Interviewer: The target is a YopX protein domain-containing protein from Bacteroides.
Target sequence: MKDLRLKFKGIDDWNRPVFMDDNGRYFGDTDHLFDYTASKDDVLNFYRNMSLNNCICYFGQQFGCEPMGIEIKSNVKIILE
Starting antibody Fv, heavy chain (HC) and light chain (LC): VH: QVQLKESGPGILQPSQTLSLTCSFSGFSLSNPAMEASWIRQPSGKGLEWLAHITARDRTKYNPSLKSRLKISKDTSNNQVFLKITSVDTADTATYYCVQGHGIYWGQGTSVTVSS VL: DIVLTQSPGSLAVSLGQRATISCRASESLLWFGLDRLHWYQQKPGQPPKLLIYRASIRASGIPDRFSGSGSRTDFTLTINPVEADDVATYYCQQYRRWPYTFGAGTKLEIK

This is the structural model for those sequences.
Amino acid sequence: MKDLRLKFKGIDDWNRPVFMDDNGRYFGDTDHLFDYTASKDDVLNFYRNMSLNNCICYFGQQFGCEPMGIEIKSNVKIILE
Amino acid sequence: QVQLKESGPGILQPSQTLSLTCSFSGFSLSNPAMEASWIRQPSGKGLEWLAHITARDRTKYNPSLKSRLKISKDTSNNQVFLKITSVDTADTATYYCVQGHGIYWGQGTSVTVSS
Amino acid sequence: DIVLTQSPGSLAVSLGQRATISCRASESLLWFGLDRLHWYQQKPGQPPKLLIYRASIRASGIPDRFSGSGSRTDFTLTINPVEADDVATYYCQQYRRWPYTFGAGTKLEIK
């Protein structure tokens, strides 16, 4: 099982939480599951209790880019740091 | 290129249900990043967000109309729908579908509710 | 709901001059370091066209004579110099909280 390590990077121009891996790839939540006025810790606590494979997708190589929307395969273990 | 085209009844009578269709080309509704919305504009007036849907069918509705609105999609036909029940003359407007963050708009479809 | 108050309701400006349009929000639009405000241009018979996102960033293909400024609750769209093609209605729109809302619009005319 491959590990994908993600760090929270912010909320983009369309209110999507965005995460970055160690290779500069960006992923995000387009379902607007998180809609709170919140700190970074609140966002992390929310998503650490989720199956991220079912709520985020690959966006691209730049913060704020138009999401490509590529699904993360179910055999990838996502670790939110 | 992403293109959106709305279609609807043109004219209907009070108490009927308004059914609108937005057809997408150049973008697949099966894309996990898909987000679509309906917005309306009465003639000579401002714009109003009505409903929003995501690829995984998370929906949001304008609270002022929530009980009358239903947004849905048909991924295999690449279409998004809006229904507004119990229409009245106040629902007369141009209806737009929008993809993503407001860059891609359809041309709009005019709807008149007349007695 | 967040109320956006635009002023003026209409504006007549000579060609080559500066137009300024104000948008005031009933609560702060700043969230995670970004002001959640868009500006749109709408010409008769057309859908709105995105001009400015994130209060100050021009959308692709928008000429430099359009600029946005402001933060939190007070925002300005500036058109300088005004050209004949700019005759339209301009709307601000917030996306800080659902439901997203628009200002009532400002109609720009050439005098």
Everything said here about structure and binding is computed: models generate the interfaces and scoring them gives the predicted effects, with nothing measured.

Interviewer: The starting design is the first template, and residues are counted sequentially along each chain. The first mutant carries HC T54Y and HC R56H, both in CDR-H2. What happens?

Designer: It is predicted to impair binding, so the template stays. In the template, HC Thr54 hydrogen-bonds to target Asp31, while HC Arg56 forms a salt bridge with Asp31 and reaches the backbone of Asn54. The new Tyr54 turns to His32, and His56 keeps only hydrogen bonds, to Asp31 and Glu71. A likely reason is charge: histidine is mostly neutral, a weaker partner for these acids than arginine.

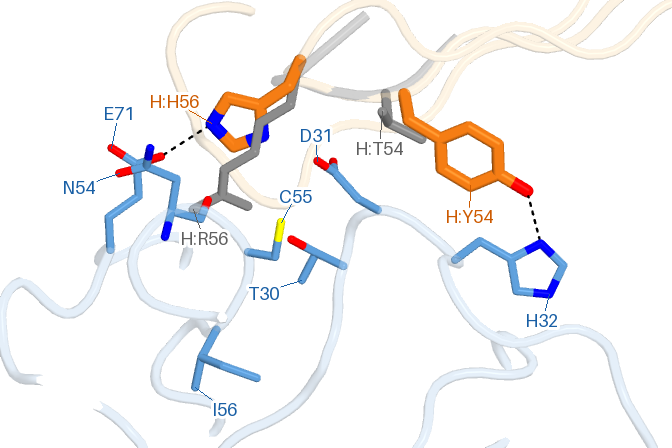
HC T54Y and R56H near target Asp31, His32 and Glu71, with the old side chains gray, the new ones orange and the target's residues blue. In every panel, a dashed line is a polar contact in that particular model; only those that persist from model to model count as bonds in the text.

Interviewer: Next, HC R56Q comes with HC Y104E in CDR-H3 and LC R97K in CDR-L3.

Designer: This mutant is far less likely to bind, by the model, and the template is unchanged. The pose is too uncertain to read new contacts. What is at stake is mainly Arg56, since HC Tyr104 and LC Arg97 have only marginal contact with target Glu66 and Thr37. Glutamine is polar but uncharged, so the salt bridge to Asp31 cannot form, which may be the main loss.

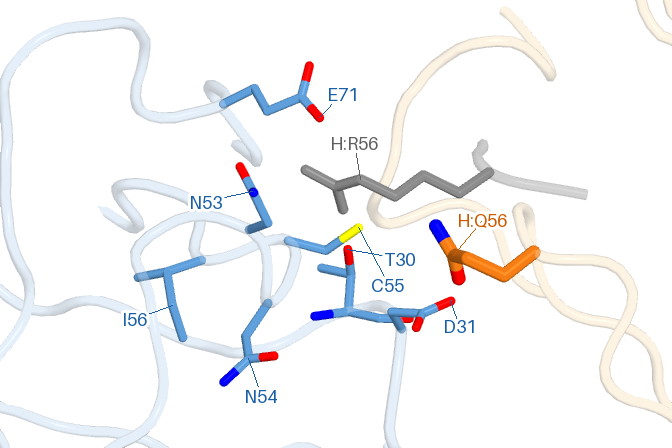
HC R56Q beside target Asp31, Asn54, Cys55 and Glu71.

Interviewer: And HC R56Y, paired with LC R96N in CDR-L3?

Designer: Computed to be strongly unfavorable; the template holds. Again the model gives no reliable placement for the new residues. Tyrosine offers an aromatic ring and a hydroxyl but no positive charge for Asp31, a plausible reason for the drop. LC Arg96 only grazes target Asn15 and Thr37, though its share cannot be separated out.

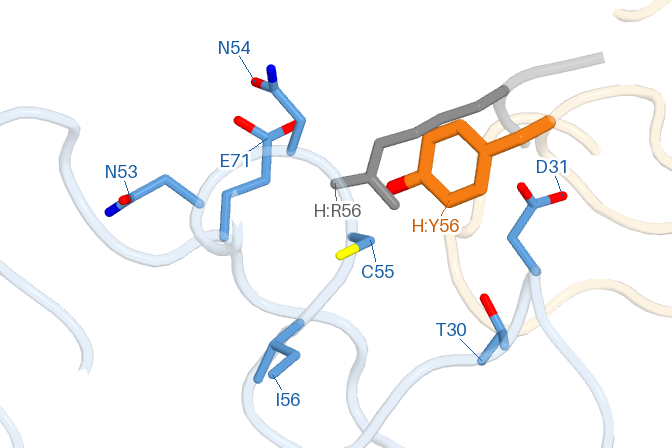
HC R56Y beside target Asp31, Asn54, Cys55 and Glu71.

Interviewer: The next mutant has three substitutions: HC N31Q in CDR-H1, LC R36Q in CDR-L1 and LC Y100I in CDR-L3.

Designer: By the score it is far inferior to the template, which therefore remains. HC Asn31 hydrogen-bonds to the backbone of target Met68. LC Arg36 does more: its side chain bonds to the backbone of Ile11 and Asp12 and also to Asn15. LC Tyr100 makes only slight contact with Asn15. The mutant's own contacts are unresolved. Glutamine is shorter than arginine and uncharged, so it may not replace Arg36's network, but no single substitution can be blamed.

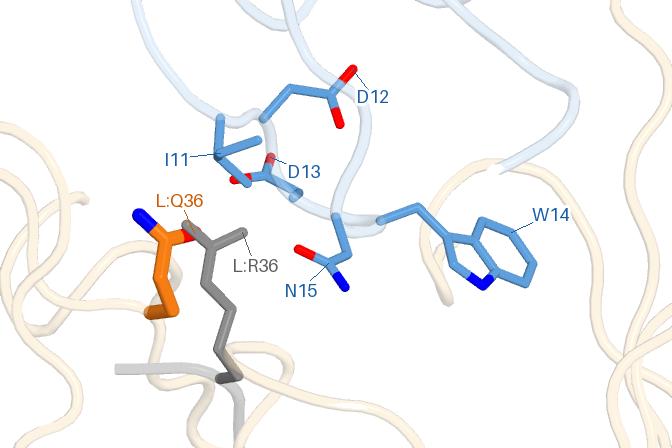
LC R36Q near target Ile11, Asp12 and Asn15.

Interviewer: What about three changes in CDR-H1: HC N31Y, HC P32Y and HC E35S?

Designer: The model expects much weaker binding, and nothing is carried forward. In the template, HC Pro32 sits against target Cys57, Gly69 and Glu71, and its backbone hydrogen-bonds to Thr30. HC Glu35 pairs with Arg16 and hydrogen-bonds to His32. The new contacts cannot be trusted. Serine's lack of negative charge opposite Arg16 is one likely cost, although the two tyrosines change the same loop.

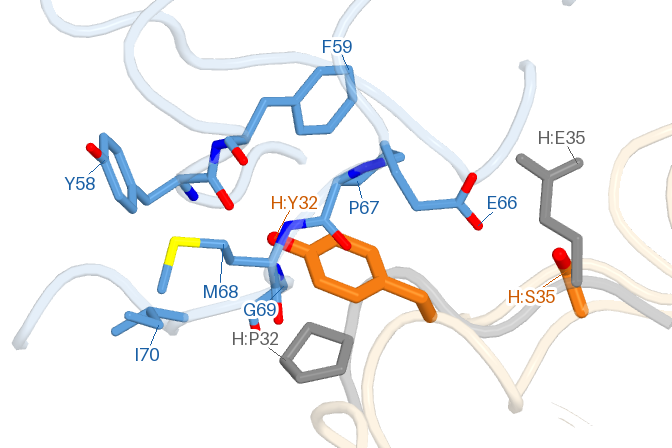
HC P32Y and E35S laid onto the earlier design's pose, with target Pro67, Met68 and Gly69 among the residues drawn.

Interviewer: Back in CDR-H2, HC R56F is combined with HC R58Y.

Designer: Binding is predicted to be impaired severely, so both arginines stay in the template. HC Arg58 lies against target Asp31 and Leu33, next to the Arg56 site. No dependable pose emerges for Phe56 or Tyr58. The simplest inference is that two positive charges vanish beside an acidic residue, and aromatic rings don't replace them.

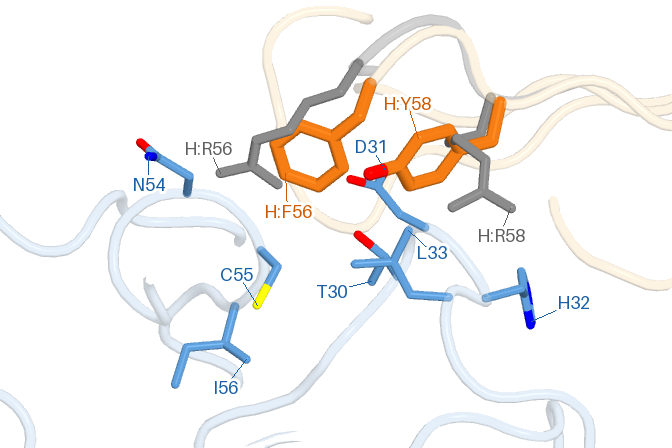
HC R56F and R58Y laid onto the earlier design's pose, near target Asp31, Leu33 and Asn54.

Interviewer: HC N31H and HC H52Q, one in CDR-H1 and one in CDR-H2?

Designer: This mutant is less likely to bind, by the model, and the template is kept. His31 gives up Asn31's hydrogen bond to the backbone of Met68 and only skims Pro67. At position 52, both histidine and glutamine have little contact with target His32. HC Arg56 gains a salt bridge with Glu71, yet that doesn't rescue the prediction. The lost polar contact at Met68 is a reasonable, unproven explanation.

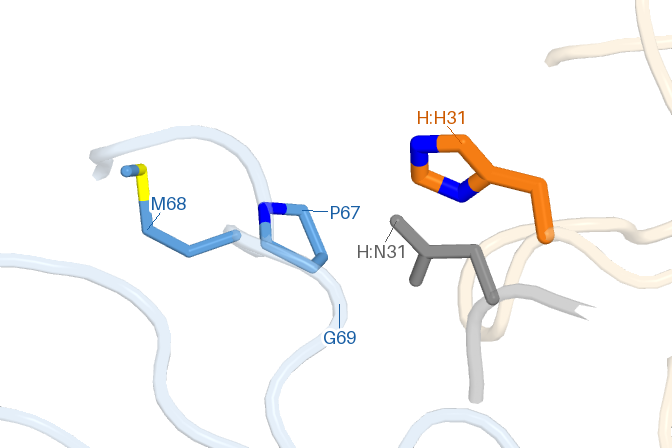
HC N31H near target Pro67, Met68 and Gly69.

Interviewer: On the light chain, LC W31S and LC F32V change neighbors in CDR-L1.

Designer: Strongly unfavorable, as computed, so the template is untouched. LC Trp31 covers target Ile11, Asn15 and Tyr36, while LC Phe32 nestles against Phe8, Ile11, Ala38 and Ser39. The replacements have no trustworthy pose. Both are much smaller, so they probably leave part of this largely hydrophobic surface uncovered. Which loss matters more is unclear.

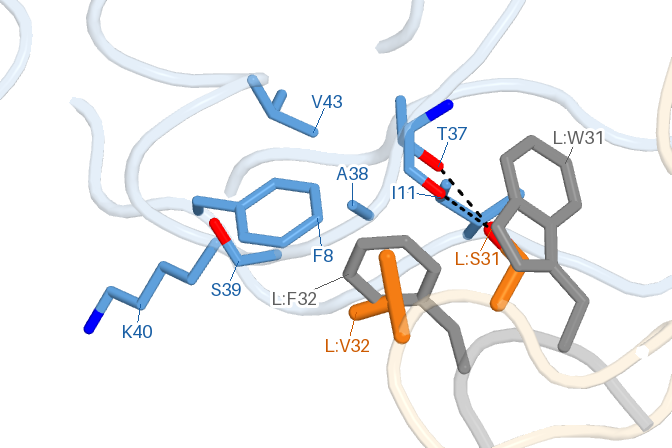
LC W31S and F32V near target Phe8, Ile11, Ala38 and Ser39.

Interviewer: And LC W31L, together with HC E35K?

Designer: It is inferior by the score, and the template remains in place. Leu31 keeps its contact with target Ile11 but drops Asn15 and Tyr36. Lys35 still rests on His32, but the salt bridge to Arg16 is gone. Putting a positive charge where a negative one faced arginine is the clearest likely problem, though the smaller Leu31 may contribute.

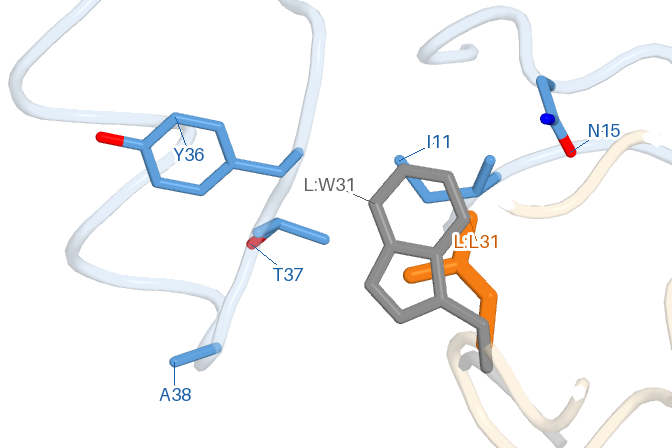
LC W31L near target Ile11, Asn15 and Tyr36.

Interviewer: HC E35W, with HC K60N in CDR-H2?

Designer: The model predicts a large loss of binding; neither substitution is adopted. The template's HC Glu35 pairs with target Arg16, and its HC Lys60 with target Asp35. Neither new residue is placed with confidence. Tryptophan and asparagine are both uncharged, so the likely cost is two salt bridges, and their separate shares are unknown.

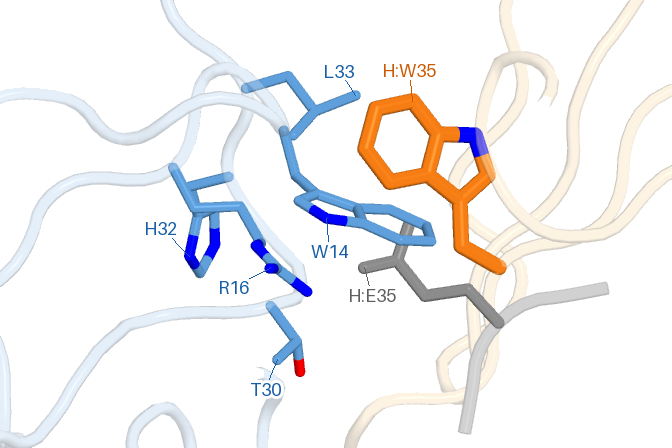
HC E35W near target Arg16, Thr30 and His32.

Interviewer: How does the mutant with LC W31F and LC L34A, both in CDR-L1, compare?

Designer: It scores about level with the template, which is retained. Phe31 still lies against target Ile11 and now meets Thr37 instead of Asn15 and Tyr36. Ala34 loses Leu34's contact with Asp12. Elsewhere, LC Arg36 loses its bond to the backbone of Ile11, while HC Arg56 gains a salt bridge with Glu71. Phenylalanine is still aromatic and hydrophobic, which may be why this version is tolerated.

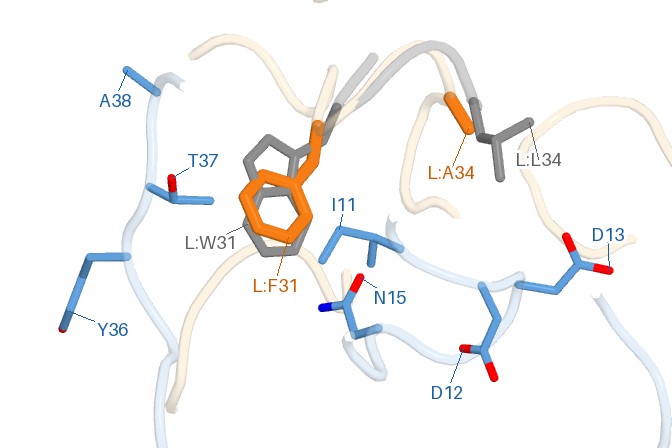
LC W31F and L34A near target Ile11, Asp12, Asn15 and Thr37.

Interviewer: Now HC R58E in CDR-H2, LC L34E in CDR-L1 and LC Y95S in CDR-L3.

Designer: Predicted to impair binding, so the template carries on as before. HC Arg58 touches target Asp31 and Leu33, and LC Leu34 touches Asp12. LC Tyr95 hydrogen-bonds to the backbone of Asp13, with its own backbone bonded to Asn15. The replacements' contacts can't be read. Two new glutamates near target aspartates suggest repulsion, but the loss of Tyr95 is mixed in.

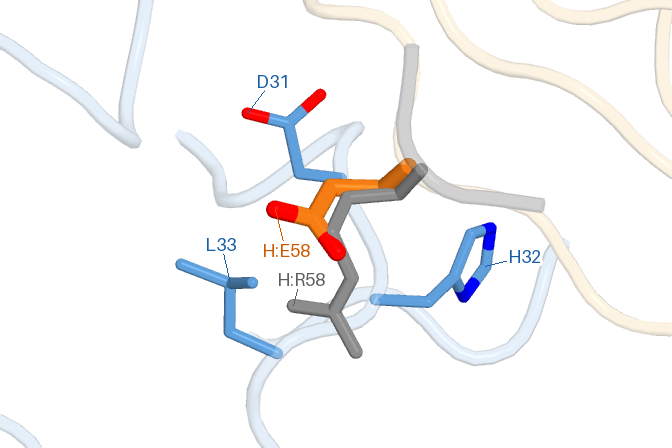
HC R58E near target Asp31, His32 and Leu33.

Interviewer: And HC R58V with HC A33Q in CDR-H1?

Designer: By the model, this one is less likely to bind, and the template stands. The direct contacts barely explain it: Gln33 still touches target Pro67, and Val58 still touches Asp31 and Leu33. HC Pro32 does lose Cys57, and LC Phe32 loses Ala38. Valine also lacks arginine's positive charge beside Asp31, a possible reason that contact lists alone would miss.

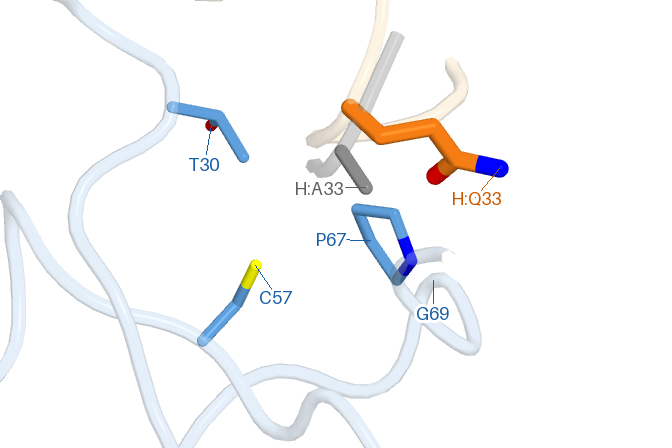
HC A33Q near target Thr30, Cys57, Pro67 and Gly69.

Interviewer: The next mutant has HC H101P and HC I103H in CDR-H3, plus LC Y53N in the framework.

Designer: It is predicted to improve binding, and all three substitutions enter the template. Pro101 keeps His101's contact with target Trp14. His103 hydrogen-bonds to Asp13 and Trp14 and lies against Trp14, where Ile103 had only marginal contact with Glu66. LC Asn53 hydrogen-bonds to Asp13, which Tyr53 merely packed against. The added polar pairing around Asp13 is a likely contributor, but the three changes aren't separated.

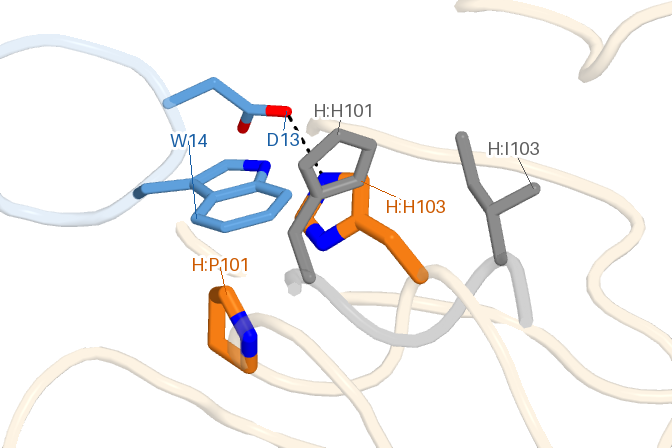
HC H101P and I103H near target Asp13 and Trp14, with the old binder laid onto the new pose.

Interviewer: From that new template, HC A55G and HC D57G place glycines on either side of Arg56.

Designer: This pair is computed to be favorable, so the template now includes both. None of the old or new residues at these positions makes steady contact with the target, so any benefit is indirect. Between them, HC Arg56 gains a salt bridge with Glu71 and exchanges the backbone of Asn54 for that of Ile56. Removing Asp57's negative charge near an acidic patch may help, but that is only an inference.

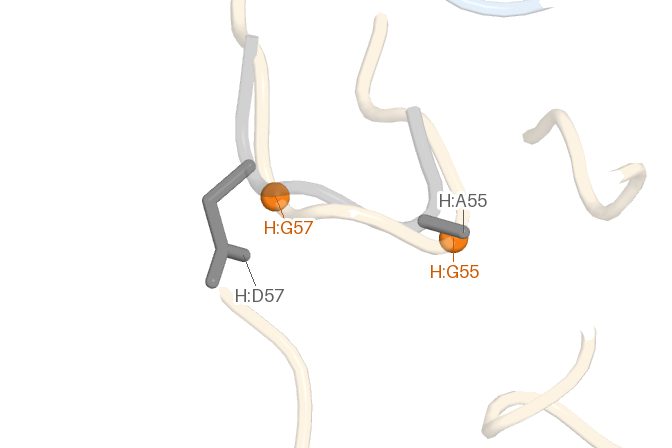
HC A55G and D57G, with no target residue close enough to be drawn.

Interviewer: HC P101H and LC N53Y restore two starting residues, alongside HC N31D. What does the model say?

Designer: It is far inferior to the current template by the score, so none of the three is kept. Asp31 still finds a hydrogen bond, now to the backbone of target Gly69, and His101 gains one to the backbone of Trp14. However, HC His103 loses its hydrogen bonds to Asp13 and Trp14, and LC Tyr53 only packs on Asp13. Fewer polar links to Asp13 may explain the drop, with no single culprit identified.

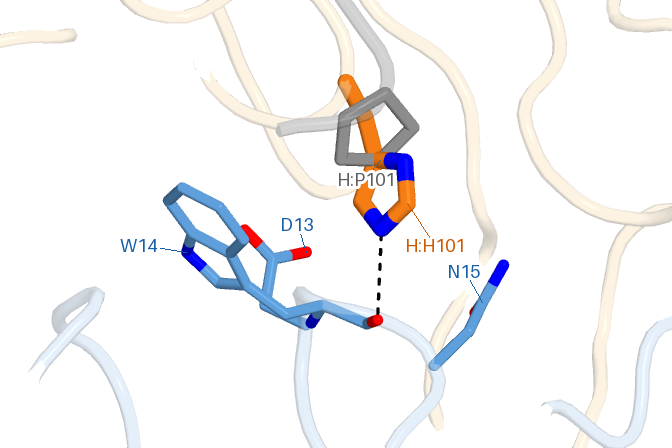
HC P101H near target Asp13, Trp14 and Asn15.

Interviewer: Then HC P101R, with HC N31R and LC R97Q?

Designer: Binding is predicted to be much weaker, and the template is unchanged. Arg101 still contacts target Trp14 and adds a hydrogen bond to its backbone, while LC Gln97 newly meets Tyr36. Against that, HC Arg31 loses the bond to Met68's backbone, and HC Glu35 loses His32. The contacts gained and lost don't clearly account for so large a fall.

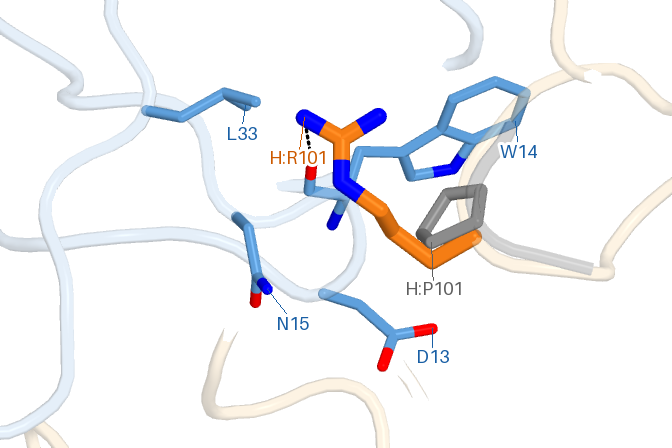
HC P101R near target Asp13, Trp14, Asn15 and Leu33.

Interviewer: Which design ranks best overall?

Designer: The template with HC A55G, D57G, H101P and I103H and LC Y53N. It is predicted to be far superior to the starting design, though its modelled interface carries only moderate confidence.
Final design: VH: QVQLKESGPGILQPSQTLSLTCSFSGFSLSNPAMEASWIRQPSGKGLEWLAHITGRGRTKYNPSLKSRLKISKDTSNNQVFLKITSVDTADTATYYCVQGPGHYWGQGTSVTVSS VL: DIVLTQSPGSLAVSLGQRATISCRASESLLWFGLDRLHWYQQKPGQPPKLLINRASIRASGIPDRFSGSGSRTDFTLTINPVEADDVATYYCQQYRRWPYTFGAGTKLEIK

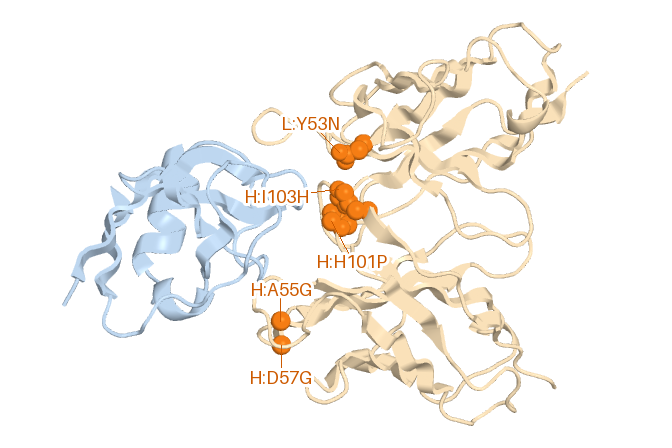
The whole final complex, with the target pale blue, the binder pale orange and the side chains that differ from the start shown as orange spheres.

Interviewer: So what does this target want from a binder?

Designer: The predictions favor positive charge in CDR-H2. HC Arg56 and Arg58 face target Asp31 and Glu71, and every mutant replacing either one scores worse, whether the newcomer is aromatic, polar, aliphatic or acidic. Partner substitutions blur how much each contributes.

In CDR-H1, an acid suits HC position 35, near target Arg16 and His32; serine, lysine and tryptophan all appear in losing mutants. HC Asn31 also looks worth keeping for its bond to Met68's backbone, since none of five replacements features in an improvement, though always in company.

On the light chain, large hydrophobic side chains suit positions 31 and 32, over target Ile11 and its neighbors. Phenylalanine seems tolerable at 31, while smaller residues appear only in weaker mutants. LC Arg36 and Tyr95 link to the stretch from Ile11 to Asn15, and the one mutant altering each is predicted to be worse.

Around Asp13 and Trp14, the favored set is HC Pro101 and His103 with LC Asn53, judged as a group. More contacts at position 101 are no guarantee: arginine and histidine there gain a hydrogen bond in mutants that fall far behind. The glycines flanking HC Arg56 are favored as a pair, for reasons the contacts leave open.

What to avoid, then, is removing charge opposite Asp31 or Arg16, shrinking the light chain's aromatic surface, or adding acids near the target's aspartates. That last warning rests on a single mutant with several changes, so it is the most tentative.